Biochemist: This site on an SRPBCC family protein from Arsenicicoccus mixes greasy side chains with charged loops and exposed backbone. How does a small helical binder cover the grease without stranding polar groups?

The target sequence is: MSEHRRTVTVHAPADVTFGYLRDPRHLPDFMPRMRRVEPHDDGTVTVTAVVTPDGTRELEVQGTAWLEVDQEARAMRWGSERHSYRGSLTVGGDVGGDVERATESTVEISLSTEHGDPATIDAGLDRALEAIAARIEALA

The 70-residue starting binder is: DKFIEEIIKYIRKKIKKSKKEGLSEEELLKIVANHFFDNKMFFGETPEFMDGFANFLLNLIKFLKKEENQ

Predicted structure:
Amino acid sequence: MSEHRRTVTVHAPADVTFGYLRDPRHLPDFMPRMRRVEPHDDGTVTVTAVVTPDGTRELEVQGTAWLEVDQEARAMRWGSERHSYRGSLTVGGDVGGDVERATESTVEISLSTEHGDPATIDAGLDRALEAIAARIEALA
Amino acid sequence: DKFIEEIIKYIRKKIKKSKKEGLSEEELLKIVANHFFDNKMFFGETPEFMDGFANFLLNLIKFLKKEENQ
């Protein structure tokens, strides 16, 4: 079991950042291979992504995770029923009481997994966090 | 290691099922890929890793199918 934690600064208020991120249907906006996200009434989410196993043909793959959102903590958590994979996201920063402090927030993603190369996972997290920041800042 | 052994075991099981049901290589790859990608789609996976792992699974399927046909 390995633990991973990465953080990025987003030039947007915390409520704007979390308001965007808490909706899993936005994942395709910044996750490059994610094609569809289907939330279900039982609190699970099915994600469809695309891979190219032979460099030419596309193959859709799907995964399902439980997803929990805590608006007051500005946090969300997810995990797989099949594997020991668990993840969390927390948005920190001021909620706009001070105009100067209302311009930045932080996004922290933590993962716990049994498999994978630690450096590859950390690199993937960094790329995801950079894409999140870029996407949210472009909406401003 | 243990994860690679788990993948091999699962693929061998599915190859036997595929022979009974007449599944194409693409159908078999989809079944195997869905099983092992299931928990890794939210974060922590680069496109390069996703494509590389899918390629690994495809080649392993091809190798093990040849092994079973001997």

Structural biologist: We can compare each variant with the template, meaning the best design so far. All structures and binding effects here are inferred by computation, not observed. Substitutions are always in the binder, and the partners they touch belong to the target.

Biochemist: Take F37V, F42S, F49L and D51N. F37 grazes V51 and V61, F42 packs against L27, V47 and W78, F49 meets T120, and D51 forms a salt bridge with R33. Is predicted binding tighter?

Structural biologist: No, it is far weaker, with no reliable binding mode. Losing aromatic bulk and a charge together may explain that, but I cannot apportion blame.

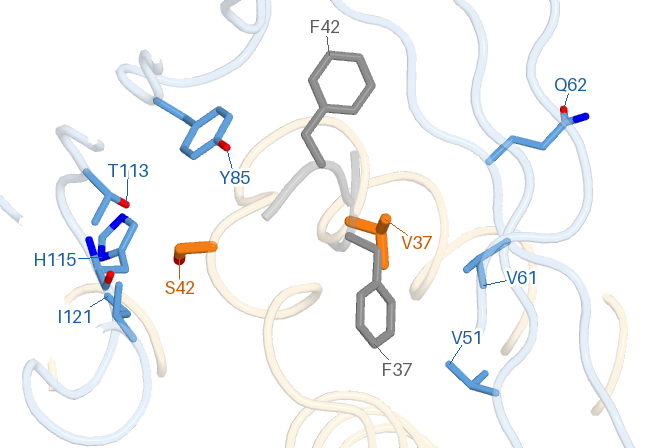
F42S and F37V on the earlier pose near V51, V61 and Y85, with old side chains gray, new ones orange and target residues blue. Only one of the repeated predictions is pictured each time, with dashes for its possible hydrogen bonds; the text counts only contacts that most of the models share.

Biochemist: Should we expect improvement from D38N, F42N, M50A and D51L? D38 hydrogen-bonds to T64 and S80, M50 touches R33 and V51, and F42 and D51 sit as before.

Structural biologist: No, expect a steep decline. Again no trustworthy pose emerges. Both variants strip the ring from 42 and the charge from 51, a possible common cause.

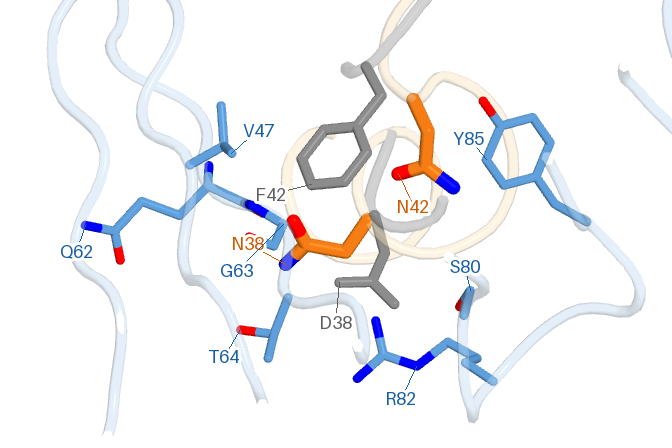
F42N and D38N on the earlier pose near V47, T64 and S80.

Biochemist: What do K40R and G44F do to predicted affinity? K40, on helix 2, brushes T113 and H115, while G44, in the following loop, skims L111 and L125.

Structural biologist: It rises, and this becomes the template. The pose shifts, and F44 packs against M31, W78, L111 and L125, while R40 touches only lightly. Filling a hydrophobic space that glycine left empty is the likely benefit, though the two changes are not separated.

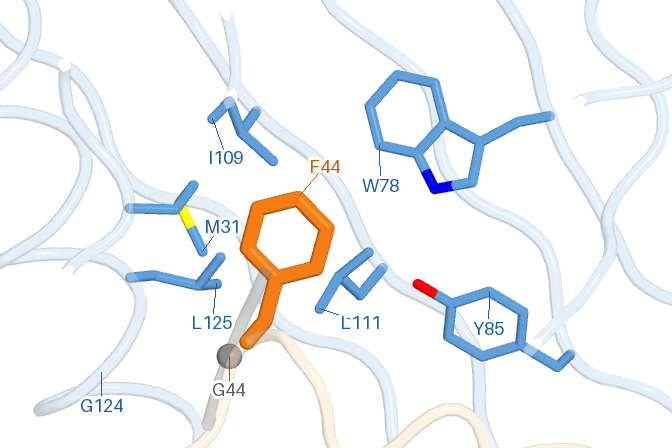
G44F among M31, W78, L111 and L125.

Biochemist: Does the model bind more tightly with E26Y, H35Y, D38E and M41G? E26 pairs with R57, H35 now lacks a steady partner, D38 bonds to the T64 backbone, and M41 rests on Y85.

Structural biologist: Yes, and all four carry into the new template. Y26 lies against P53, R57 and L59, and E38 keeps the backbone bond while adding packing on T64. Y35 has no steady partner, and G41 hardly reaches Y85. Broader packing may outweigh the lost salt bridge.

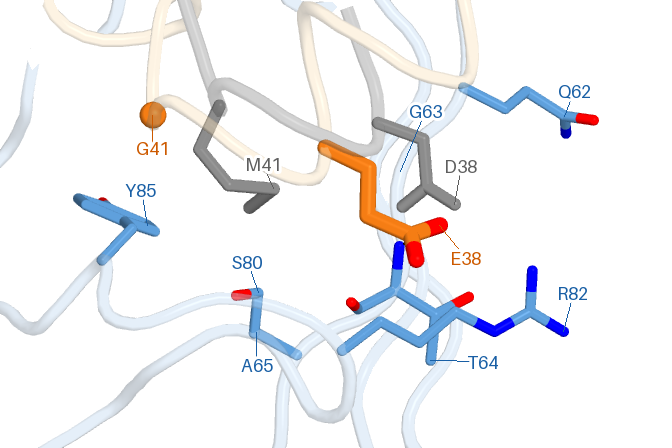
D38E and M41G near G63, T64 and Y85.

Biochemist: Would N34S and N39K help? N34 packs on Q62 and bonds to its backbone, and N39 leans on H83.

Structural biologist: No, expect a decline. S34 keeps the bond without the packing, and K39 scarcely touches H83. F44 also loses M31 and L111, so the cost may be spread out.

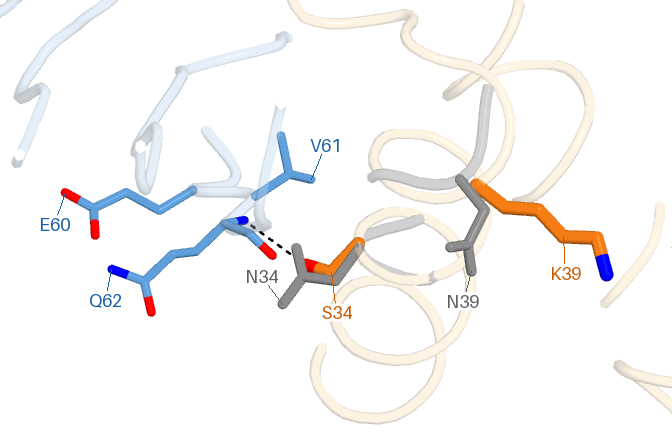
N39K and N34S, with the old binder on the new pose, and target E60, V61 and Q62.

Biochemist: How does predicted affinity respond to F3G and A54L? F3, on helix 1, covers H115, and A54, on helix 3, sits against V51 and P53.

Structural biologist: It falls sharply. G3 nearly lets go of H115. L54 keeps alanine's partners, but binder F37 loses target V51, which suggests crowding. Glycine could also destabilize helix 1.

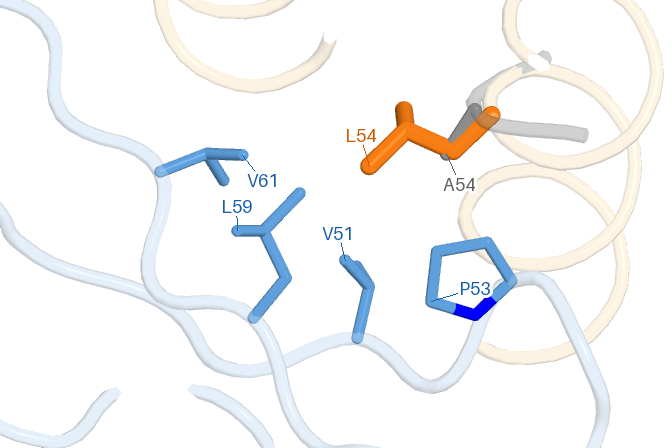
A54L beside V51 and P53.

Biochemist: Is modelled binding tighter with F3Q, Y26E, R40L and N55D? F3 covers H115, Y26 spans P53, R57 and L59, and R40 and N55 hydrogen-bond with T113 and P53, respectively.

Structural biologist: No, much weaker. Q3 and E26 make only glancing contact, and L40 moves to G63, A65 and Y85. D55 loses the P53 bond, presumably because aspartate cannot donate to a backbone carbonyl.

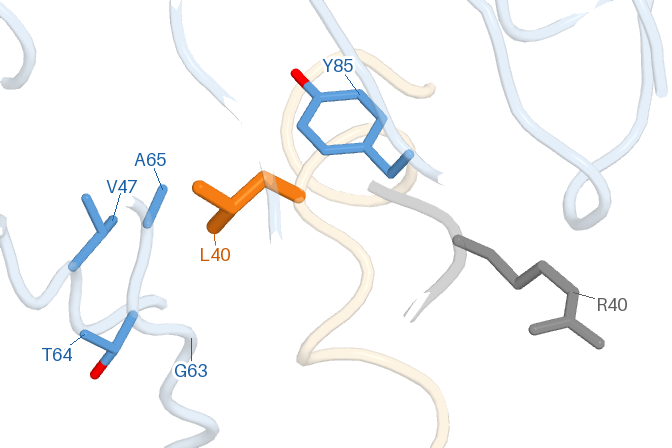
R40L near G63, A65 and Y85, with the old binder on the new pose.

Biochemist: Should L29T and F44L improve things? L29 packs on P53 and L59, and F44 occupies the pocket by W78.

Structural biologist: No, expect a large decline. The pose shifts, T29 just brushes L59, and L44 leaves the pocket for Y85. Two hydrophobic anchors seem to loosen at once.

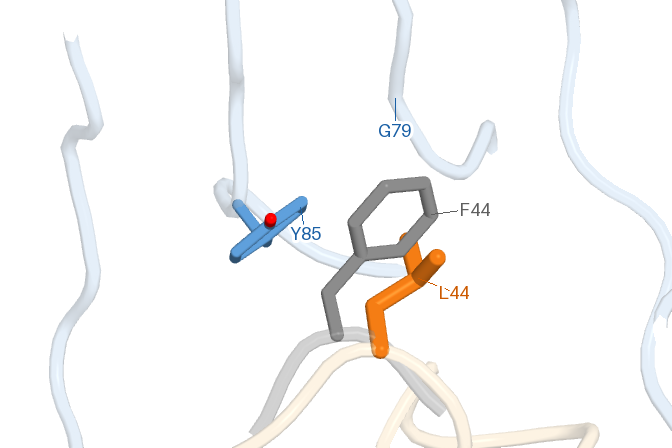
F44L near G79 and Y85, with the old binder on the new pose.

Biochemist: Describe the predicted effect of Y26W, L29Y, E48W and F49S. Y26 and L29 share P53 and L59, E48 pairs with R127, and F49 touches T120.

Structural biologist: Affinity drops steeply. W26 and Y29 keep their partners, but the pose shifts. W48 trades the salt bridge for packing, and S49 barely reaches T120. Extra bulk and lost charge pairing are both plausible causes.

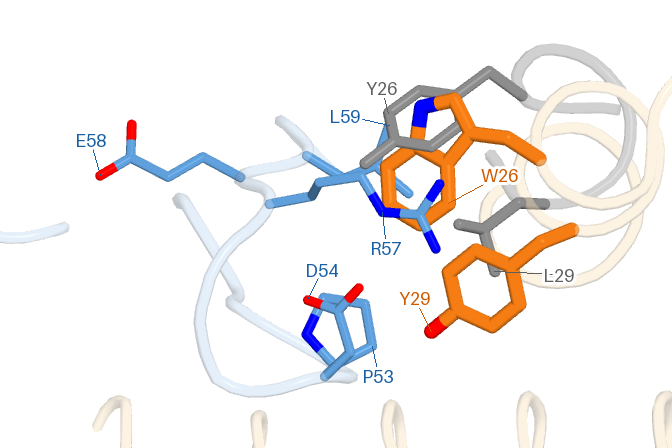
Y26W and L29Y against P53, R57 and L59.

Biochemist: Do N34Y and F44L tighten predicted binding? N34 holds the Q62 backbone, and F44 sits in its pocket.

Structural biologist: No, binding is weaker. In a shifted pose, Y34 packs on V61 without the Q62 bond, and L44 lies by G79 and Y85. Leucine has now missed the pocket with two different companions, so it probably fits poorly.

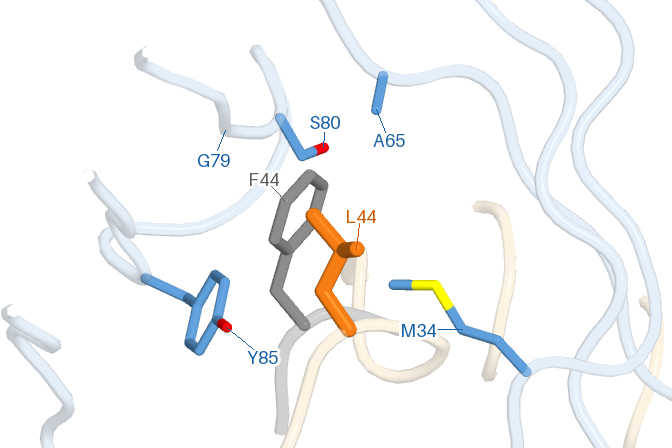
F44L by G79 and Y85, with the old binder on the new pose.

Biochemist: Would we gain from F43S and D51T? In this template F43 covers V47, A49 and V61 through G63, while D51 binds R33 and the T52 backbone.

Structural biologist: No, expect a severe decline. The binder shifts, S43 contacts Y85 instead, and T51 merely packs on T52. Uncovering the hydrophobic strand surface or breaking the salt bridge could each be costly.

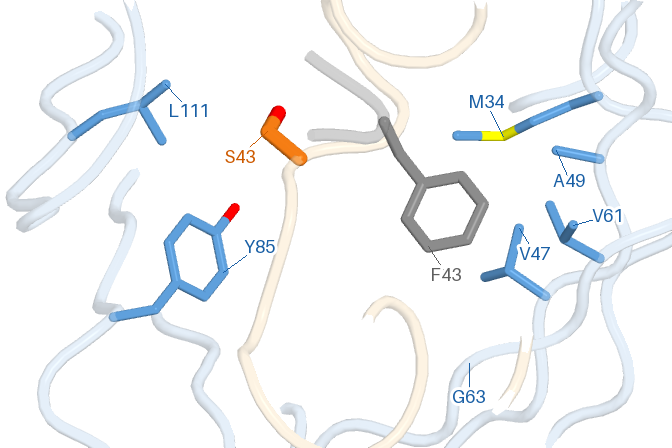
F43S with V47, A49, V61 and Y85.

Biochemist: What is predicted for K30E, N39Y, E45D and L58V? K30 bonds to the E60 backbone, N39 touches H83, E45 bonds to T120 and I121, and L58 meets P53.

Structural biologist: Affinity falls a long way. Y39 gains a hydrogen bond to E114 and V58 retains P53, but E30 and D45 have no steady partners. Glutamate cannot replace lysine as a donor, and aspartate may be too short.

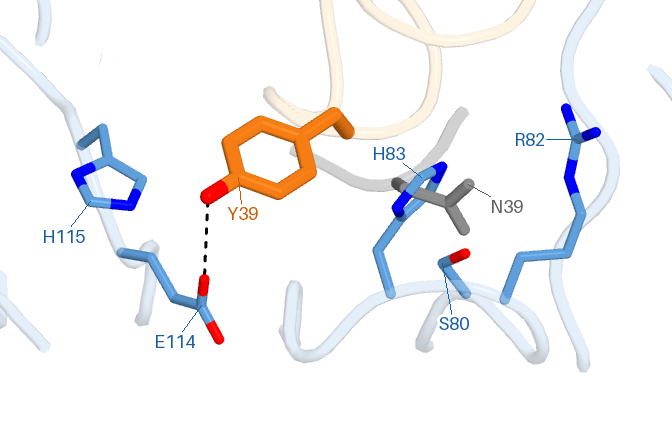
N39Y near H83, E114 and H115.

Biochemist: Is the modelled complex tighter with L29M and G41K? L29 sits on P53 and L59, and G41 grazes Y85.

Structural biologist: No, far weaker. M29 keeps both partners and K41 bonds to the T64 backbone, yet contacts with H115, E60 and Q62 are lost elsewhere. The local contacts don't explain it, though the loop may need glycine's flexibility.

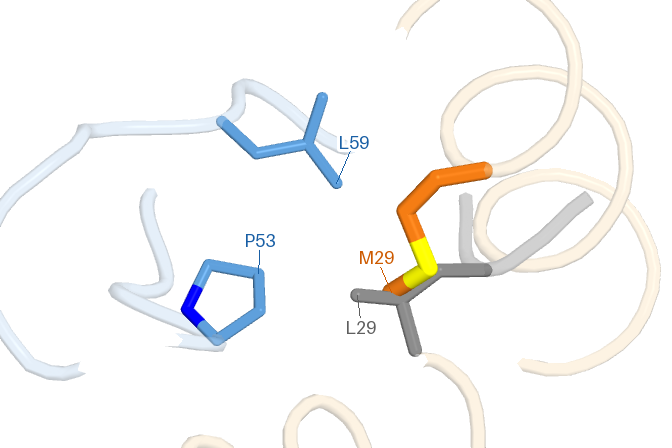
L29M against P53 and L59.

Biochemist: Should we expect better from F3K and F44M, replacing the rings on H115 and in the W78 pocket?

Structural biologist: No, expect a decline. K3 bonds to the E114 backbone instead. M44 stays inside, touching M31, I109, L111 and L125, but misses W78. A flexible chain may fill the space less well than a ring, although K3 could share responsibility.

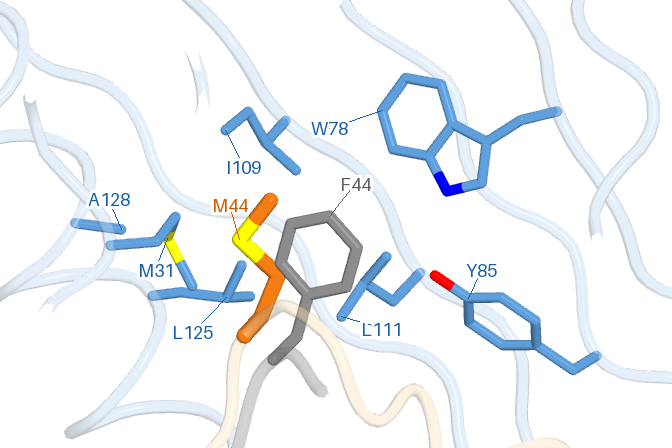
F44M among M31, I109, L111 and L125.

Biochemist: Where does predicted affinity go with K30L, R40L, F43M and N55Q? K30, R40 and N55 hydrogen-bond with E60, T113 and P53, and F43 covers the V47 patch.

Structural biologist: Far down. All three bonds vanish, and M43 relocates to P24, L27, L67 and W78. The binder probably loses both its polar alignment and the loop's seating.

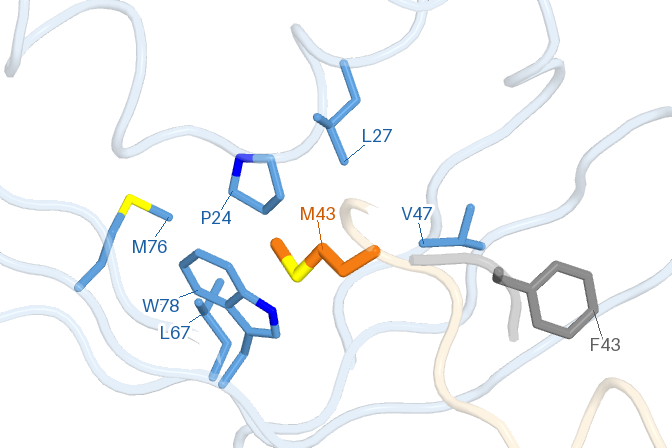
F43M near P24, L27, L67 and W78, with the old binder on the new pose.

Biochemist: Do Y26R, N39K, R40Y and E45S give tighter predicted binding? The old residues engage P53 to L59, H83, T113 to H115, and T120 and I121, respectively.

Structural biologist: No, it is essentially unchanged, and the template stays. R26 bonds to the E58 backbone, K39's backbone bonds to S80, and Y40 packs on R82. These may offset S45 losing contact, like charges approaching R57 and R82, and F44 losing most of its pocket partners, but the contacts give no clear account.

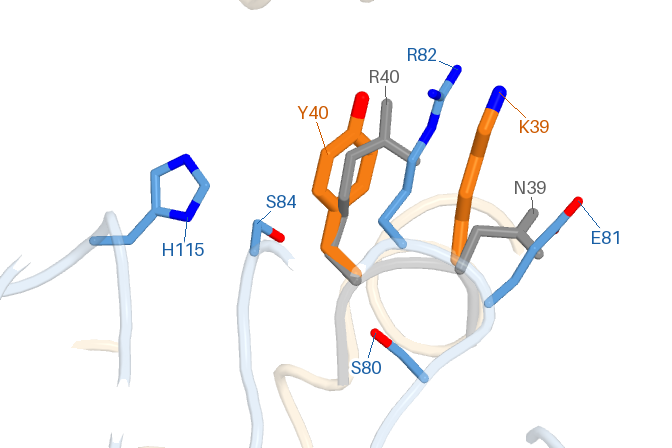
R40Y and N39K near S80 and R82, with the old binder on the new pose.

Biochemist: Would F3E, L29F, A54V and N55R be an improvement? F3 covers H115, and the other three all touch P53.

Structural biologist: No, expect a major decline. The pose shifts, E3 bonds to H83, and R55 finds no steady partner. F29 and V54 keep their contacts, but Y26 loses P53, perhaps through crowding around the proline.

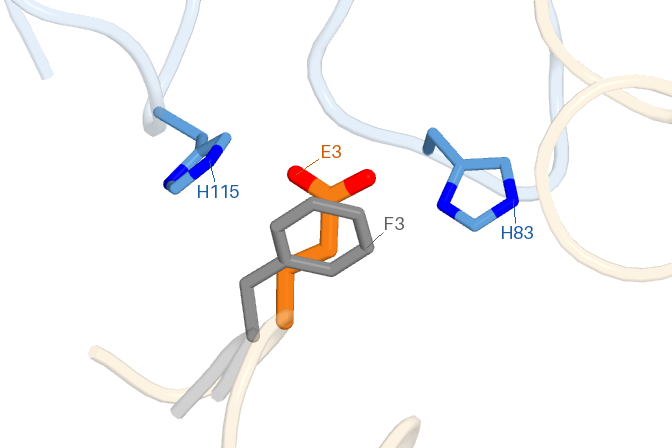
F3E near H83 and H115, with the old binder on the new pose.

Biochemist: What change is predicted for F37Y, R40F, P47K and A54S? F37 packs on V51 and V61, R40 bonds to T113, P47 rests on P32 and R33, and A54 meets V51 and P53.

Structural biologist: Affinity falls. Y37 loses V61, F40 packs on S84 and H115 without the bond, and S54 keeps its partners. K47 brings positive charge beside R33, and the added hydroxyls may suit the valine surface poorly.

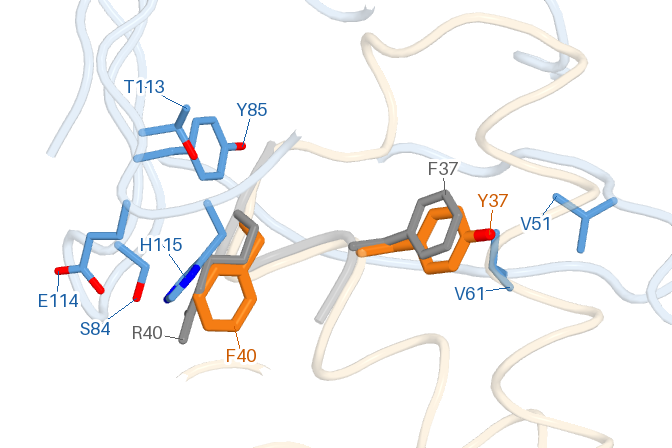
R40F and F37Y near V51, V61, S84 and H115.

Biochemist: Is computed binding tighter with K30R, N34S, F44G and N55S? K30, N34 and N55 bond to the backbone at E60, Q62 and P53, and F44 fills its pocket.

Structural biologist: No, it is weaker. Both serines keep their bonds, but R30 loses its own. G44 leaves the pocket nearly empty, and F43 slips off V47 and A49, consistent with the two rings seating the loop together.

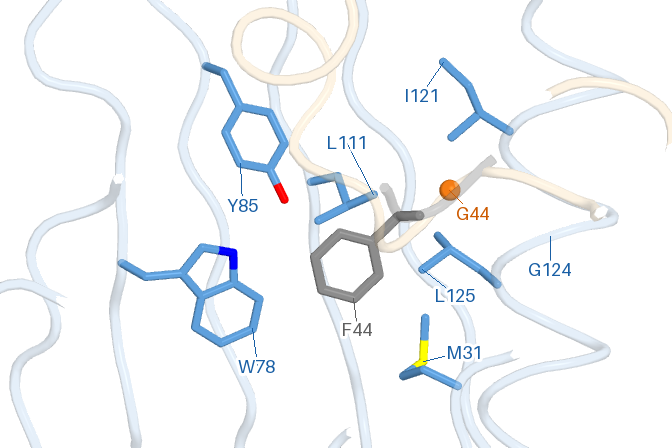
F44G near M31, W78, L111 and L125.

Biochemist: Which design comes out best overall?

Structural biologist: The one carrying E26Y, H35Y, D38E, K40R, M41G and G44F. It is predicted to bind far better than the start, with a confidently modelled interface.

Its sequence is: DKFIEEIIKYIRKKIKKSKKEGLSEYELLKIVANYFFENRGFFFETPEFMDGFANFLLNLIKFLKKEENQ

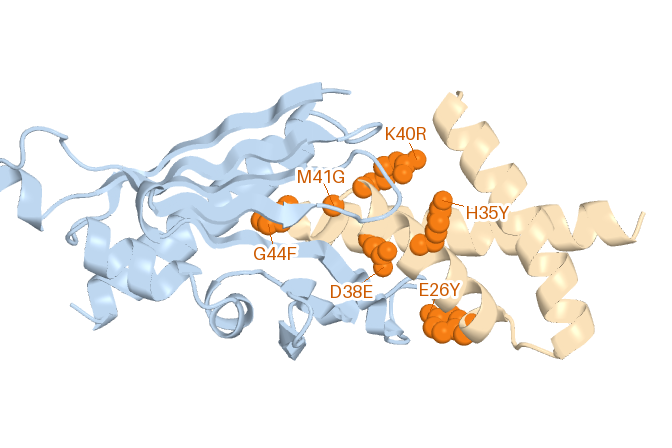
The final complex, with the target pale blue, the binder pale orange and side chains that differ from the start as orange spheres.

Biochemist: So what does this target want?

Structural biologist: The predictions favor phenylalanines in the binder's loop, F44 in the target's M31, W78, L111 and L125 pocket and F43 over V47, A49 and V61. Around target P53 and L59 they favor leucine at 29 and a small alanine at 54, with F37 on the neighboring valines. Hydrogen-bond donors at binder 30, 34 and 55 suit the exposed backbone, and acids at 48 and 51 complement target R127 and R33.

They disfavor shrinking the loop rings, crowding P53 and removing those acids, while positions 26, 39, 40 and 45 tolerate at least one joint replacement. Since substitutions always come in groups, each single-position preference remains an inference.